# Stepwise substitution of a minibinder against an ArsR family transcriptional regulator

The target is an ArsR family transcriptional regulator.

Target sequence: MENHLPGYIDFELKYDFICSNKNRAVIFYALACYKNGIQPEKLANLLGLSHRTVLYHLDILNYYGLAEVKEYRERGYKLIRALWGLNTKNKEIQKLLRKLKHAFNFKERV

Starting binder sequence: EARELLARLAEQARERGDPRLLLLVYALAFMLDIAEEAESPEERRRRYESGMEHLRRYARHFAEEMGEEEARRLEERYLEALRSVYEQLQ

Folding the sequences together gives this model.
């Protein structure tokens, strides 16, 4: 513990944290696809997960600064109409997304 | 050395013979391709159309493993997801 390593240590820990749970991983990826956000219910239907599972992982991702609520209301019920997305102010998110895209070598169309 | 999330999930799905997880991973990859910054609306449309075409092929490819009805159900679900990502960006 003599050297405080730069932020890439936090990056690797966050990356490993996301990868350690399949449901959290797919939730993180789905958030990356919805730039303007997505409701937890729609995210659950997309992924075949329960609302409770999705909310649980969204709260965890939020705690670590990776996810955030983009909008609180669409019909006056904050919790029902919250749109969730990735925390775009977190520069580590852009690194995570670029690294994940590069490693997913999807060459079907070439 | 750093392991990438989608690639890792795909490898695990292949090793376990899990076509449902594989199809989900492919769908997410196509959705991310659509969502990625595009230089023109025409490029984003091409990504969307290409994603739909590939997703249909993969769903039909995996139908023998997961069953025709399940494959059709997942295909419909994931095509709707591709559409929703594309439309959000219009």
């Amino acid at each position: 513990m003599e050297n405080h390593l730069p932020g890439y240590i936090d990056f690797e820990l966050k990356y490993d944290f996301i990868c350690s749970n399949k449901n959290r991983a797919v939730i993180f990826y789905a958030l990356a696809c919805y730039k303007n956000g997505i409701q937890p219910e729609k995210l659950a239907n997309l992924l075949g997960l329960s609302h409770r599972t999705v909310l649980y992982h969204l709260d965890i991702l939020n705690y670590y600064g990776l996810a955030e609520v983009k909008e609180y209301r669409e019909r006056g019920y904050k919790l029902i109409r919250a749109l969730w997305g990735l925390n775009t102010k977190n520069k580590e998110i852009q690194k995570l997304l670029r690294k994940l895209k590069h490693a997913f070598n999807f060459k079907e169309r070439v | 050395e750093a392991r990438e999330l989608l690639a890792r999930l795909a490898e695990q799905a292949r090793e376990r013979g899990d076509p449902r997880l594989l199809l989900l991973v492919y769908a997410l990859a196509f959705m991310l391709d659509i969502a990625e910054e595009a230089e023109s609306p025409e490029e984003r449309r091409r990504r969307y159309e290409s994603g739909m075409e590939h997703l249909r092929r993969y769903a039909r490819h995996f139908a023998e493993e997961m069953g025709e009805e399940e494959a059709r159900r997942l295909e419909e679900r994931y095509l709707e997801a591709l559409r929703s990502v594309y439309e959000q960006l219009q």

All structures and binding outcomes described here are computational predictions, not measurements.

## Step 1. A35->W

Binder A35, in helix 2, rests against target C33. In silico, the affinity of the A35->W variant declines sharply relative to the starting design, which remains the incumbent. The variant cannot be placed reliably on the target, so its contacts are unknown. A likely explanation is that the helix passes too close to target C33 to admit an indole ring.

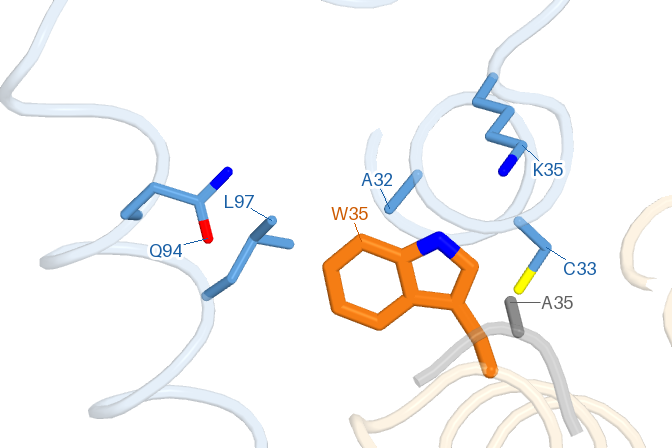
Binder A35->W with target A32, C33, K35, Q94 and L97, showing the old side chain in gray, the new one in orange and target residues in blue. These views use one predicted model apiece and draw its polar contacts as dashes; the text follows the consensus of the predictions, so the two can differ.

## Step 2. Q88->E

Binder Q88, in helix 4, contacts target Y34 and N36 and hydrogen-bonds to the backbone of target K35, N36 and G37. Relative to the incumbent, Q88->E weakens the predicted association and is discarded. No dependable binding mode emerges. Glutamate has nearly the shape of glutamine, but its charged side chain cannot donate hydrogen bonds, which this target loop probably requires.

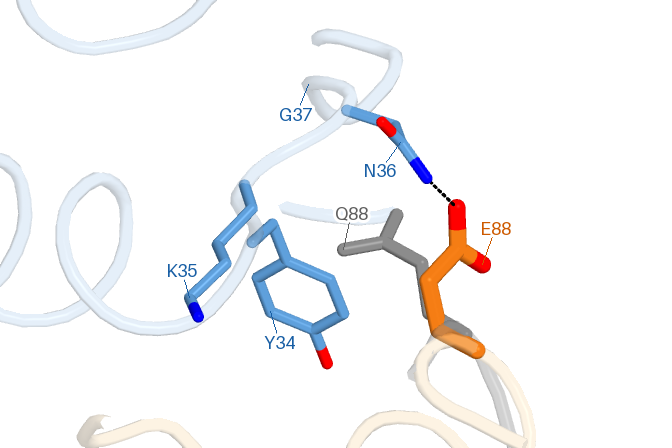
Binder Q88->E with target Y34, K35, N36 and G37.

## Step 3. R77->K

Binder R77, in helix 4, lies against target L46. Modelled engagement of the target intensifies with R77->K, and this variant becomes the incumbent. K77 keeps the packing and hydrogen-bonds to the backbone of target N45 and L46, suggesting that its compact ammonium group suits these carbonyls. Binder Y78 also gains contact with target L46, while binder L5 and L24 lose their packing against target Y15 and V26, respectively.

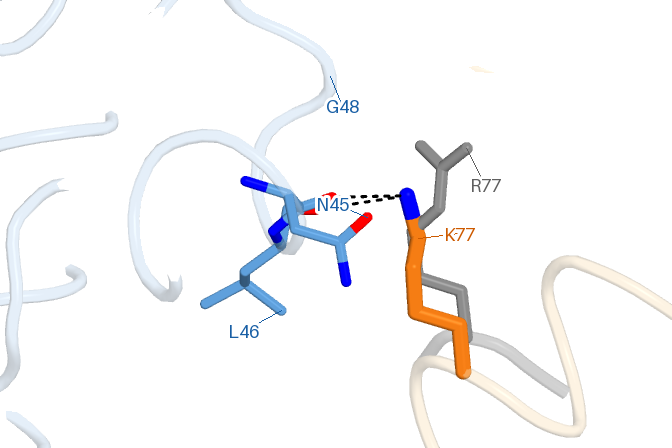
Binder R77->K with target N45, L46 and G48.

## Step 4. L6->W + L9->M + A81->V

In helix 1, binder L6 contacts target Y29 and F104, and binder L9 contacts target K22; binder A81, in helix 4, grazes target Y34 and L46. The combination makes for a far worse predicted binder and is dropped. The modelled complex is too uncertain to interpret. Crowding by the larger tryptophan or valine is plausible, but this step isolates none of the substitutions.

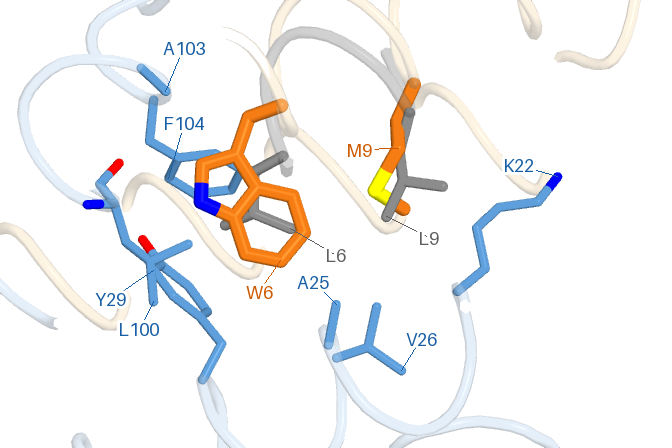
Binder L6->W + L9->M with target K22, A25, V26, Y29, L100, A103 and F104.

## Step 5. Q12->E

Binder Q12, in helix 1, makes no persistent contact with the target. The computed affinity of the Q12->E variant is on par with that of the incumbent, which is retained. E12 also stays clear of the target, probably explaining why the charge is tolerated. Binder E4 loses hydrogen bonds to target Y15 and L100 at no evident cost.

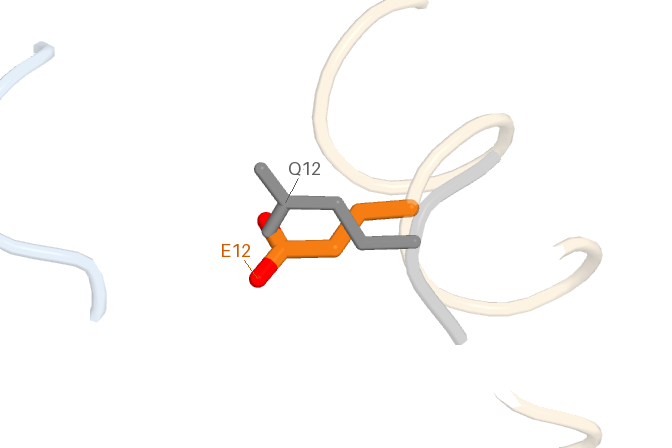
Binder Q12->E, with no target residue near enough to be drawn.

## Step 6. D33->W

Binder D33, in helix 2, forms a salt bridge with target K107. D33->W weakens the modelled association, and the incumbent stands. W33 finds no lasting partner, and binder L9, Y26 and Y58 lose contact with target K22, F106 and V110, respectively. The bulky indole appears to give up an interaction and unsettle others without providing packing in return.

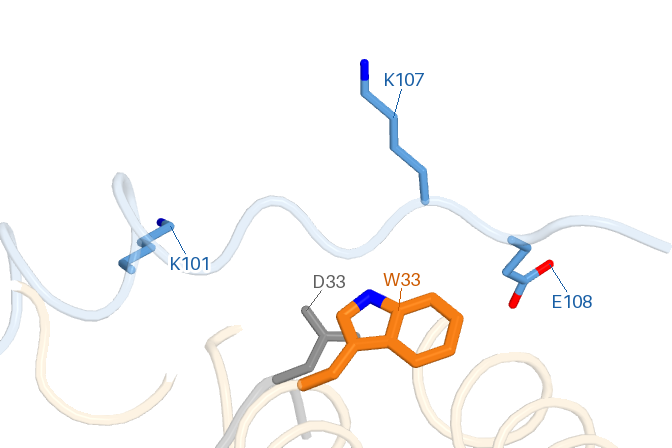
Binder D33->W with target K101, K107 and E108.

## Step 7. L21->R + S50->E

Binder L21, in helix 2, contacts target K22, while binder S50, in helix 3, only brushes target K107. Predicted engagement intensifies, and both substitutions pass into the incumbent. R21 preserves the packing and adds a hydrogen bond to the backbone of target K22, whereas E50 remains marginal to target K107. Arginine's long stem and polar tip offer the most visible explanation, although glutamate near a lysine could also help electrostatically.

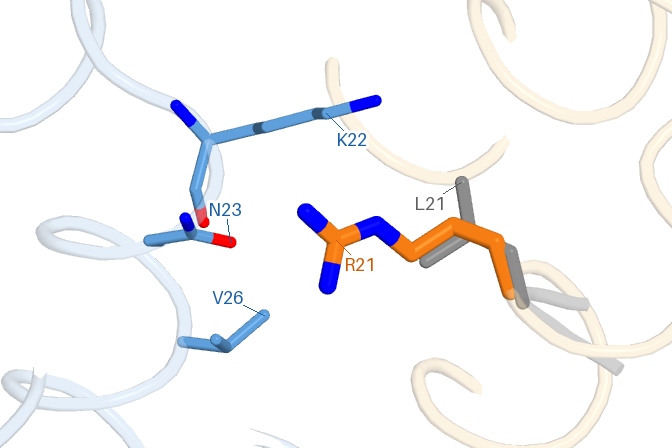
Binder L21->R with target K22, N23 and V26.

## Step 8. Y78->L

Binder Y78, in helix 4, leans on target L46. Y78->L makes for a far worse binder in the prediction and is rejected. Leucine scarcely reaches target L46, and binder R21 and K77 lose their hydrogen bonds to the backbone of target K22 and L46, respectively. A salt bridge gained between binder E36 and target K101 does not compensate. The longer aromatic side chain may both cover target L46 and keep the polar contacts aligned.

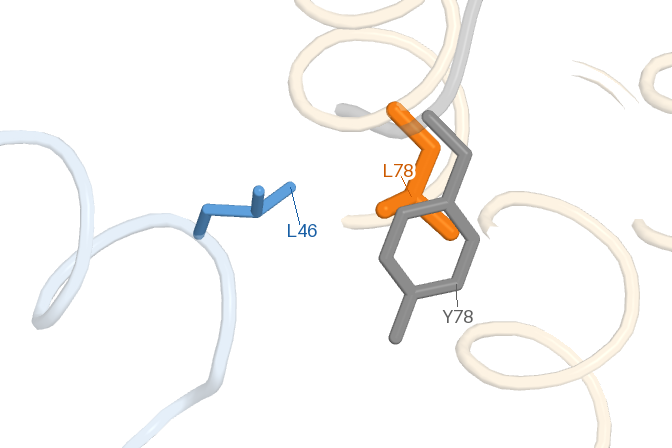
Binder Y78->L with target L46.

## Step 9. L9->M

Binder L9 contacts target K22 and A25 in the incumbent. In silico, the affinity of the L9->M variant is about level with the incumbent's, and leucine is kept. M9 only skims target A25, V26 and Y29, so close packing here seems dispensable. The loss in step 4 therefore more likely arises from the other substitutions or from their combination.

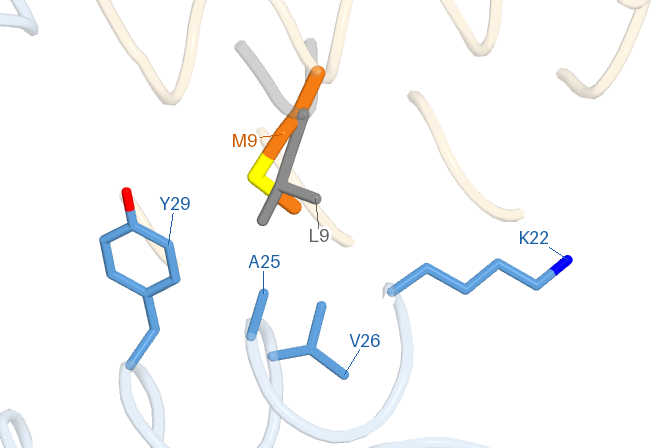
Binder L9->M with target K22, A25, V26 and Y29.

## Step 10. R21->L + H54->R + K77->R

Binder R21 hydrogen-bonds to the target backbone at K22, and binder K77 does so at N45 and L46; binder H54, in helix 3, grazes target K107. Together, the substitutions do not appreciably alter the predicted association, and the incumbent is retained.

L21 and R77 keep their packing but lack those hydrogen bonds, and R54 lightly touches target K107 and E108. The neutral result is notable because two adopted substitutions are reversed. New contacts may compensate, including a salt bridge from binder R3 to target E12 and interactions of binder L5 with target F28 and Y29.

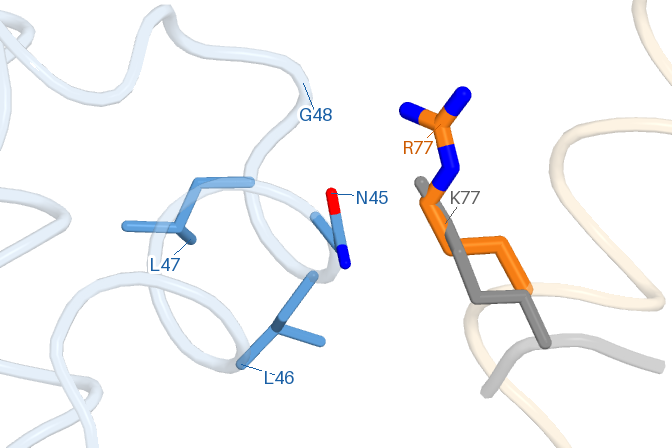
Binder K77->R with target N45, L46, L47 and G48.

## Step 11. L5->Q

Binder L5, in helix 1, sits among target Y15, C19, A25 and Y29, and its backbone hydrogen-bonds to that Y15. Computed engagement persists essentially unchanged with L5->Q, which is not carried forward. Q5 retains only the contact with target C19. The contacts do not explain why so much packing can be shed, but the position evidently matters less than it appears to.

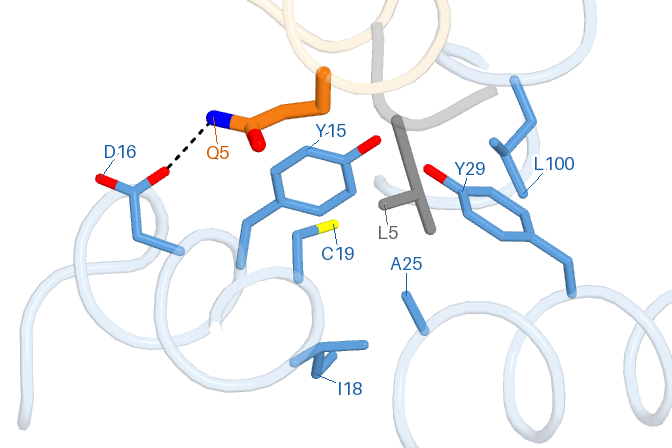
Binder L5->Q with target Y15, D16, I18, C19, A25, Y29 and L100.

## Step 12. S84->L

Binder S84, in helix 4, hydrogen-bonds to target Y34. S84->L is expected to make a far worse binder, and serine stays. L84 makes only glancing contact with target Y34, and binder R3 and A7 lose interactions with target Y15 and F104, respectively. The site seems to favor a small hydroxyl-bearing residue, whose hydrogen bond a larger nonpolar side chain cannot replace.

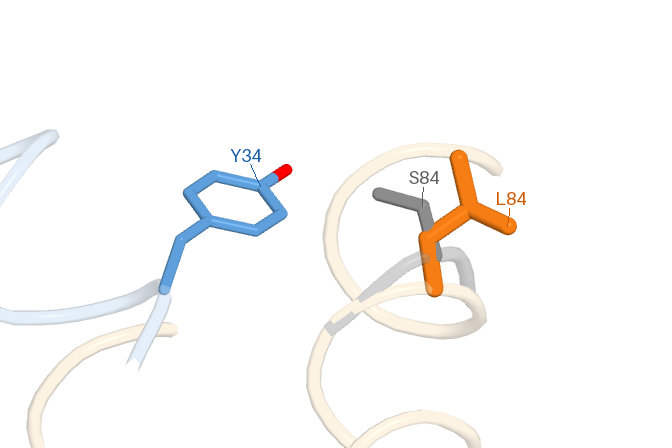
Binder S84->L with target Y34.

## Step 13. M31->N + Y58->M + Y78->V

Binder M31, in helix 2, contacts target C33 and Y34, and binder Y78 contacts target L46. Binder Y58, in helix 3, lies against target R109 and V110 and hydrogen-bonds to the backbone of target F106 and R109. The variant's computed affinity declines steeply, leaving the incumbent in place.

No trustworthy complex is obtained. Valine probably falls short of target L46, as leucine does in step 8, but a polar residue at binder position 31 and the loss of the Y58 hydroxyl may also contribute.

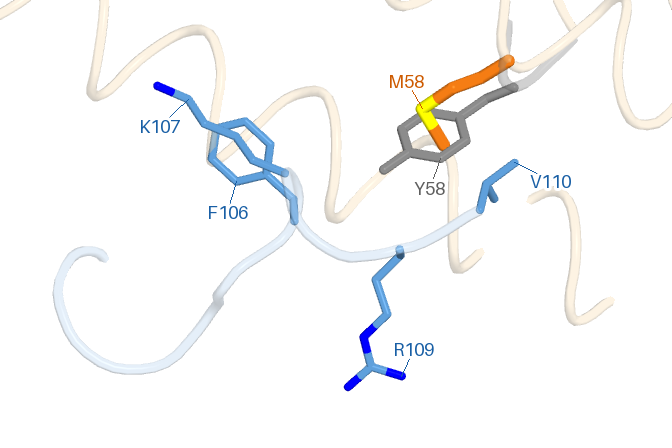
Binder Y58->M with target F106, K107, R109 and V110, the variant superimposed on the earlier design's pose.

## Step 14. D33->Y

In the present incumbent, binder D33 rests against target F106. D33->Y strengthens the predicted association and is adopted. Y33 contacts the same phenylalanine, while binder A7 loses contact with target F104. An aromatic ring is plausibly a better partner for target F106 than a carboxylate. Since tryptophan finds no stable contact in step 6, ring size or the intervening substitutions probably matter too.

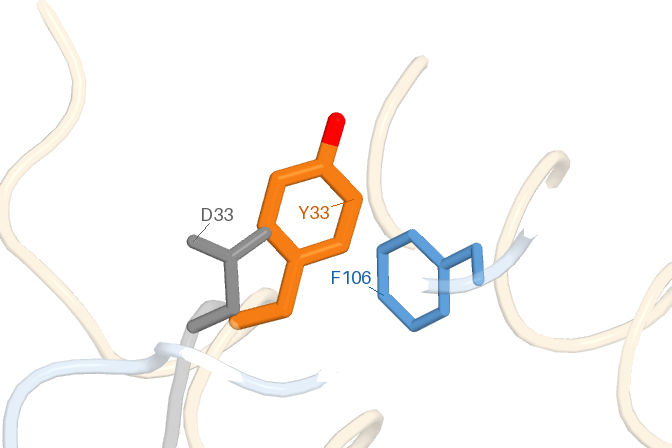
Binder D33->Y with target F106.

## Step 15. E4->G + L6->A + H54->L

Binder E4, in the N-terminal loop, contacts target K99, and binder L6 contacts target Y29 and F104; binder H54 has no consistent partner. Modelled engagement intensifies, and the variant becomes the incumbent.

G4 only brushes target Y15 and K99, A6 keeps the leucine's partners, and L54 now meets target F106. Binder R21 and R57 also gain contact with target V26 and V110, respectively. Added nonpolar cover for target F106 and reduced bulk near target F104 are both plausible causes, and their contributions cannot be separated.

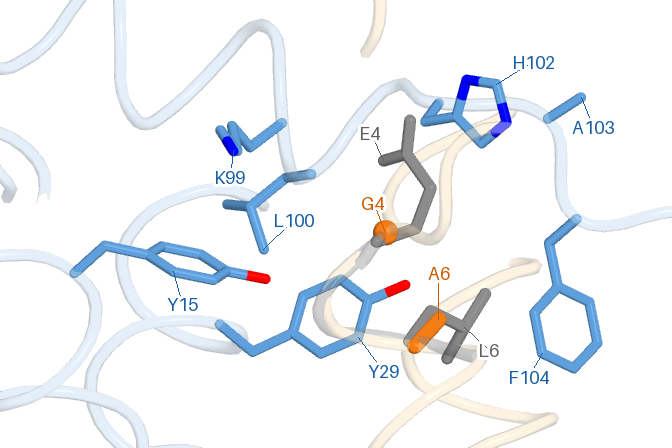
Binder E4->G + L6->A with target Y15, Y29, K99, L100, H102, A103 and F104.

## Step 16. Y26->F + R57->N

Binder Y26, in helix 2, contacts target F104, and binder R57, in helix 3, contacts target V110. The pair makes for a far worse predicted binder and is discarded. The binder docks differently, with F26 against target V26, Y29 and L47, and N57 has no stable partner. The tyrosine hydroxyl, the arginine's reach, or both may help specify the incumbent's orientation.

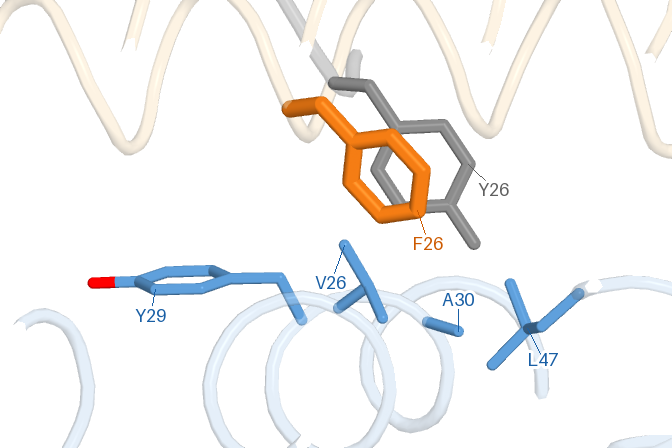
Binder Y26->F with target V26, Y29, A30 and L47, the old binder superimposed on the new pose.

## Step 17. A2->E + L5->G

Binder A2, in the N-terminal loop, has no regular target contact. Binder L5 touches target Y29 and L100 and hydrogen-bonds through its backbone to target Y15. In silico, the variant's affinity is on par with that of the incumbent, which is kept. Neither E2 nor G5 engages the target steadily, and some other packing is lost, although binder E36 gains a salt bridge with target K101. As in step 11, the L5 side chain appears dispensable.

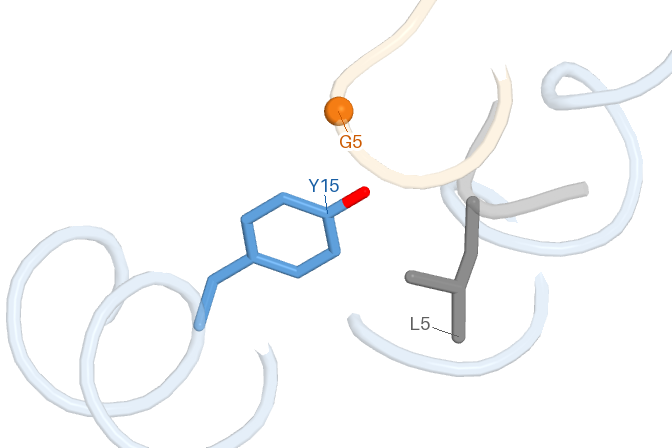
Binder L5->G with target Y15, the old binder superimposed on the new pose.

## Step 18. G51->M

Binder G51, in helix 3, makes no sustained contact with the target. G51->M leaves the predicted association about the same and is not adopted. M51 likewise finds no partner, and binder R21 loses its contact with target V26. The added side chain presumably lies outside the working interface.

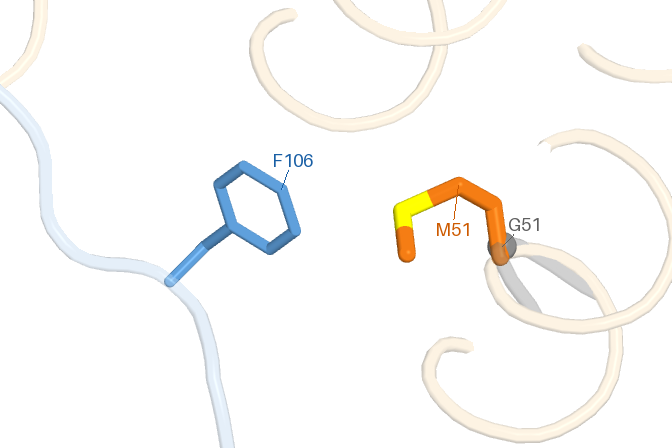
Binder G51->M with target F106.

## Final design and target preferences

The best design is the incumbent from step 15, which carries E4->G + L6->A + L21->R + D33->Y + S50->E + H54->L + R77->K. It is predicted to bind far better than the starting design, and its interface is modelled with confidence.

Final binder sequence: EARGLAARLAEQARERGDPRRLLLVYALAFMLYIAEEAESPEERRRRYEEGMELLRRYARHFAEEMGEEEARRLEEKYLEALRSVYEQLQ

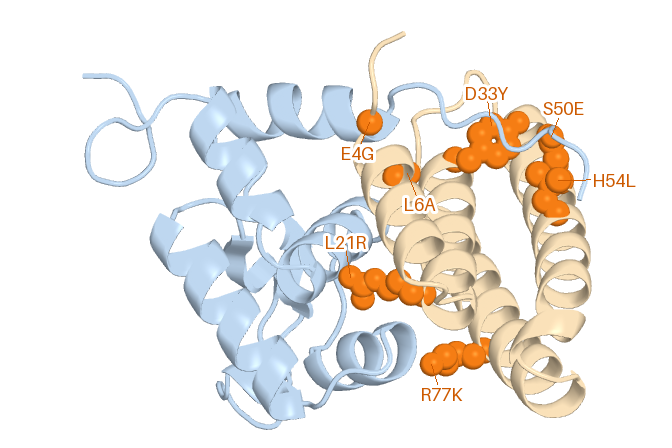
The final complex, with the target in pale blue, the binder in pale orange and side chains that differ from the starting design as orange spheres.

The predictions favor a largely nonpolar face on binder helix 2, where L28, M31, L32 and a small A35 meet the target surface around Y29, A30 and C33. On binder helix 4, they favor specific chemistry: Y78 to reach target L46, S84 to hydrogen-bond with target Y34, and the Q88 amide for the target backbone from K35 to G37. Binder K77 and, less certainly, R21 add useful hydrogen bonds to the target backbone, although step 10 suggests that neither is indispensable.

Around target F104 and F106, the favored partners are aromatic or nonpolar side chains of fitting size. Binder Y33 has the clearest support, whereas A6, Y26 and L54 are assessed only in combinations. Binder positions 2, 5, 9, 12 and 51 tolerate the substitutions tried.

The predictions disfavor tryptophan at binder position 33 or 35, leucine at 78 or 84, and a carboxylate at 88. With less certainty about the individual cause, they also argue against added bulk at 6 and 81, a short polar residue at 31 or 57, and removal of the tyrosine hydroxyl at 26 or 58.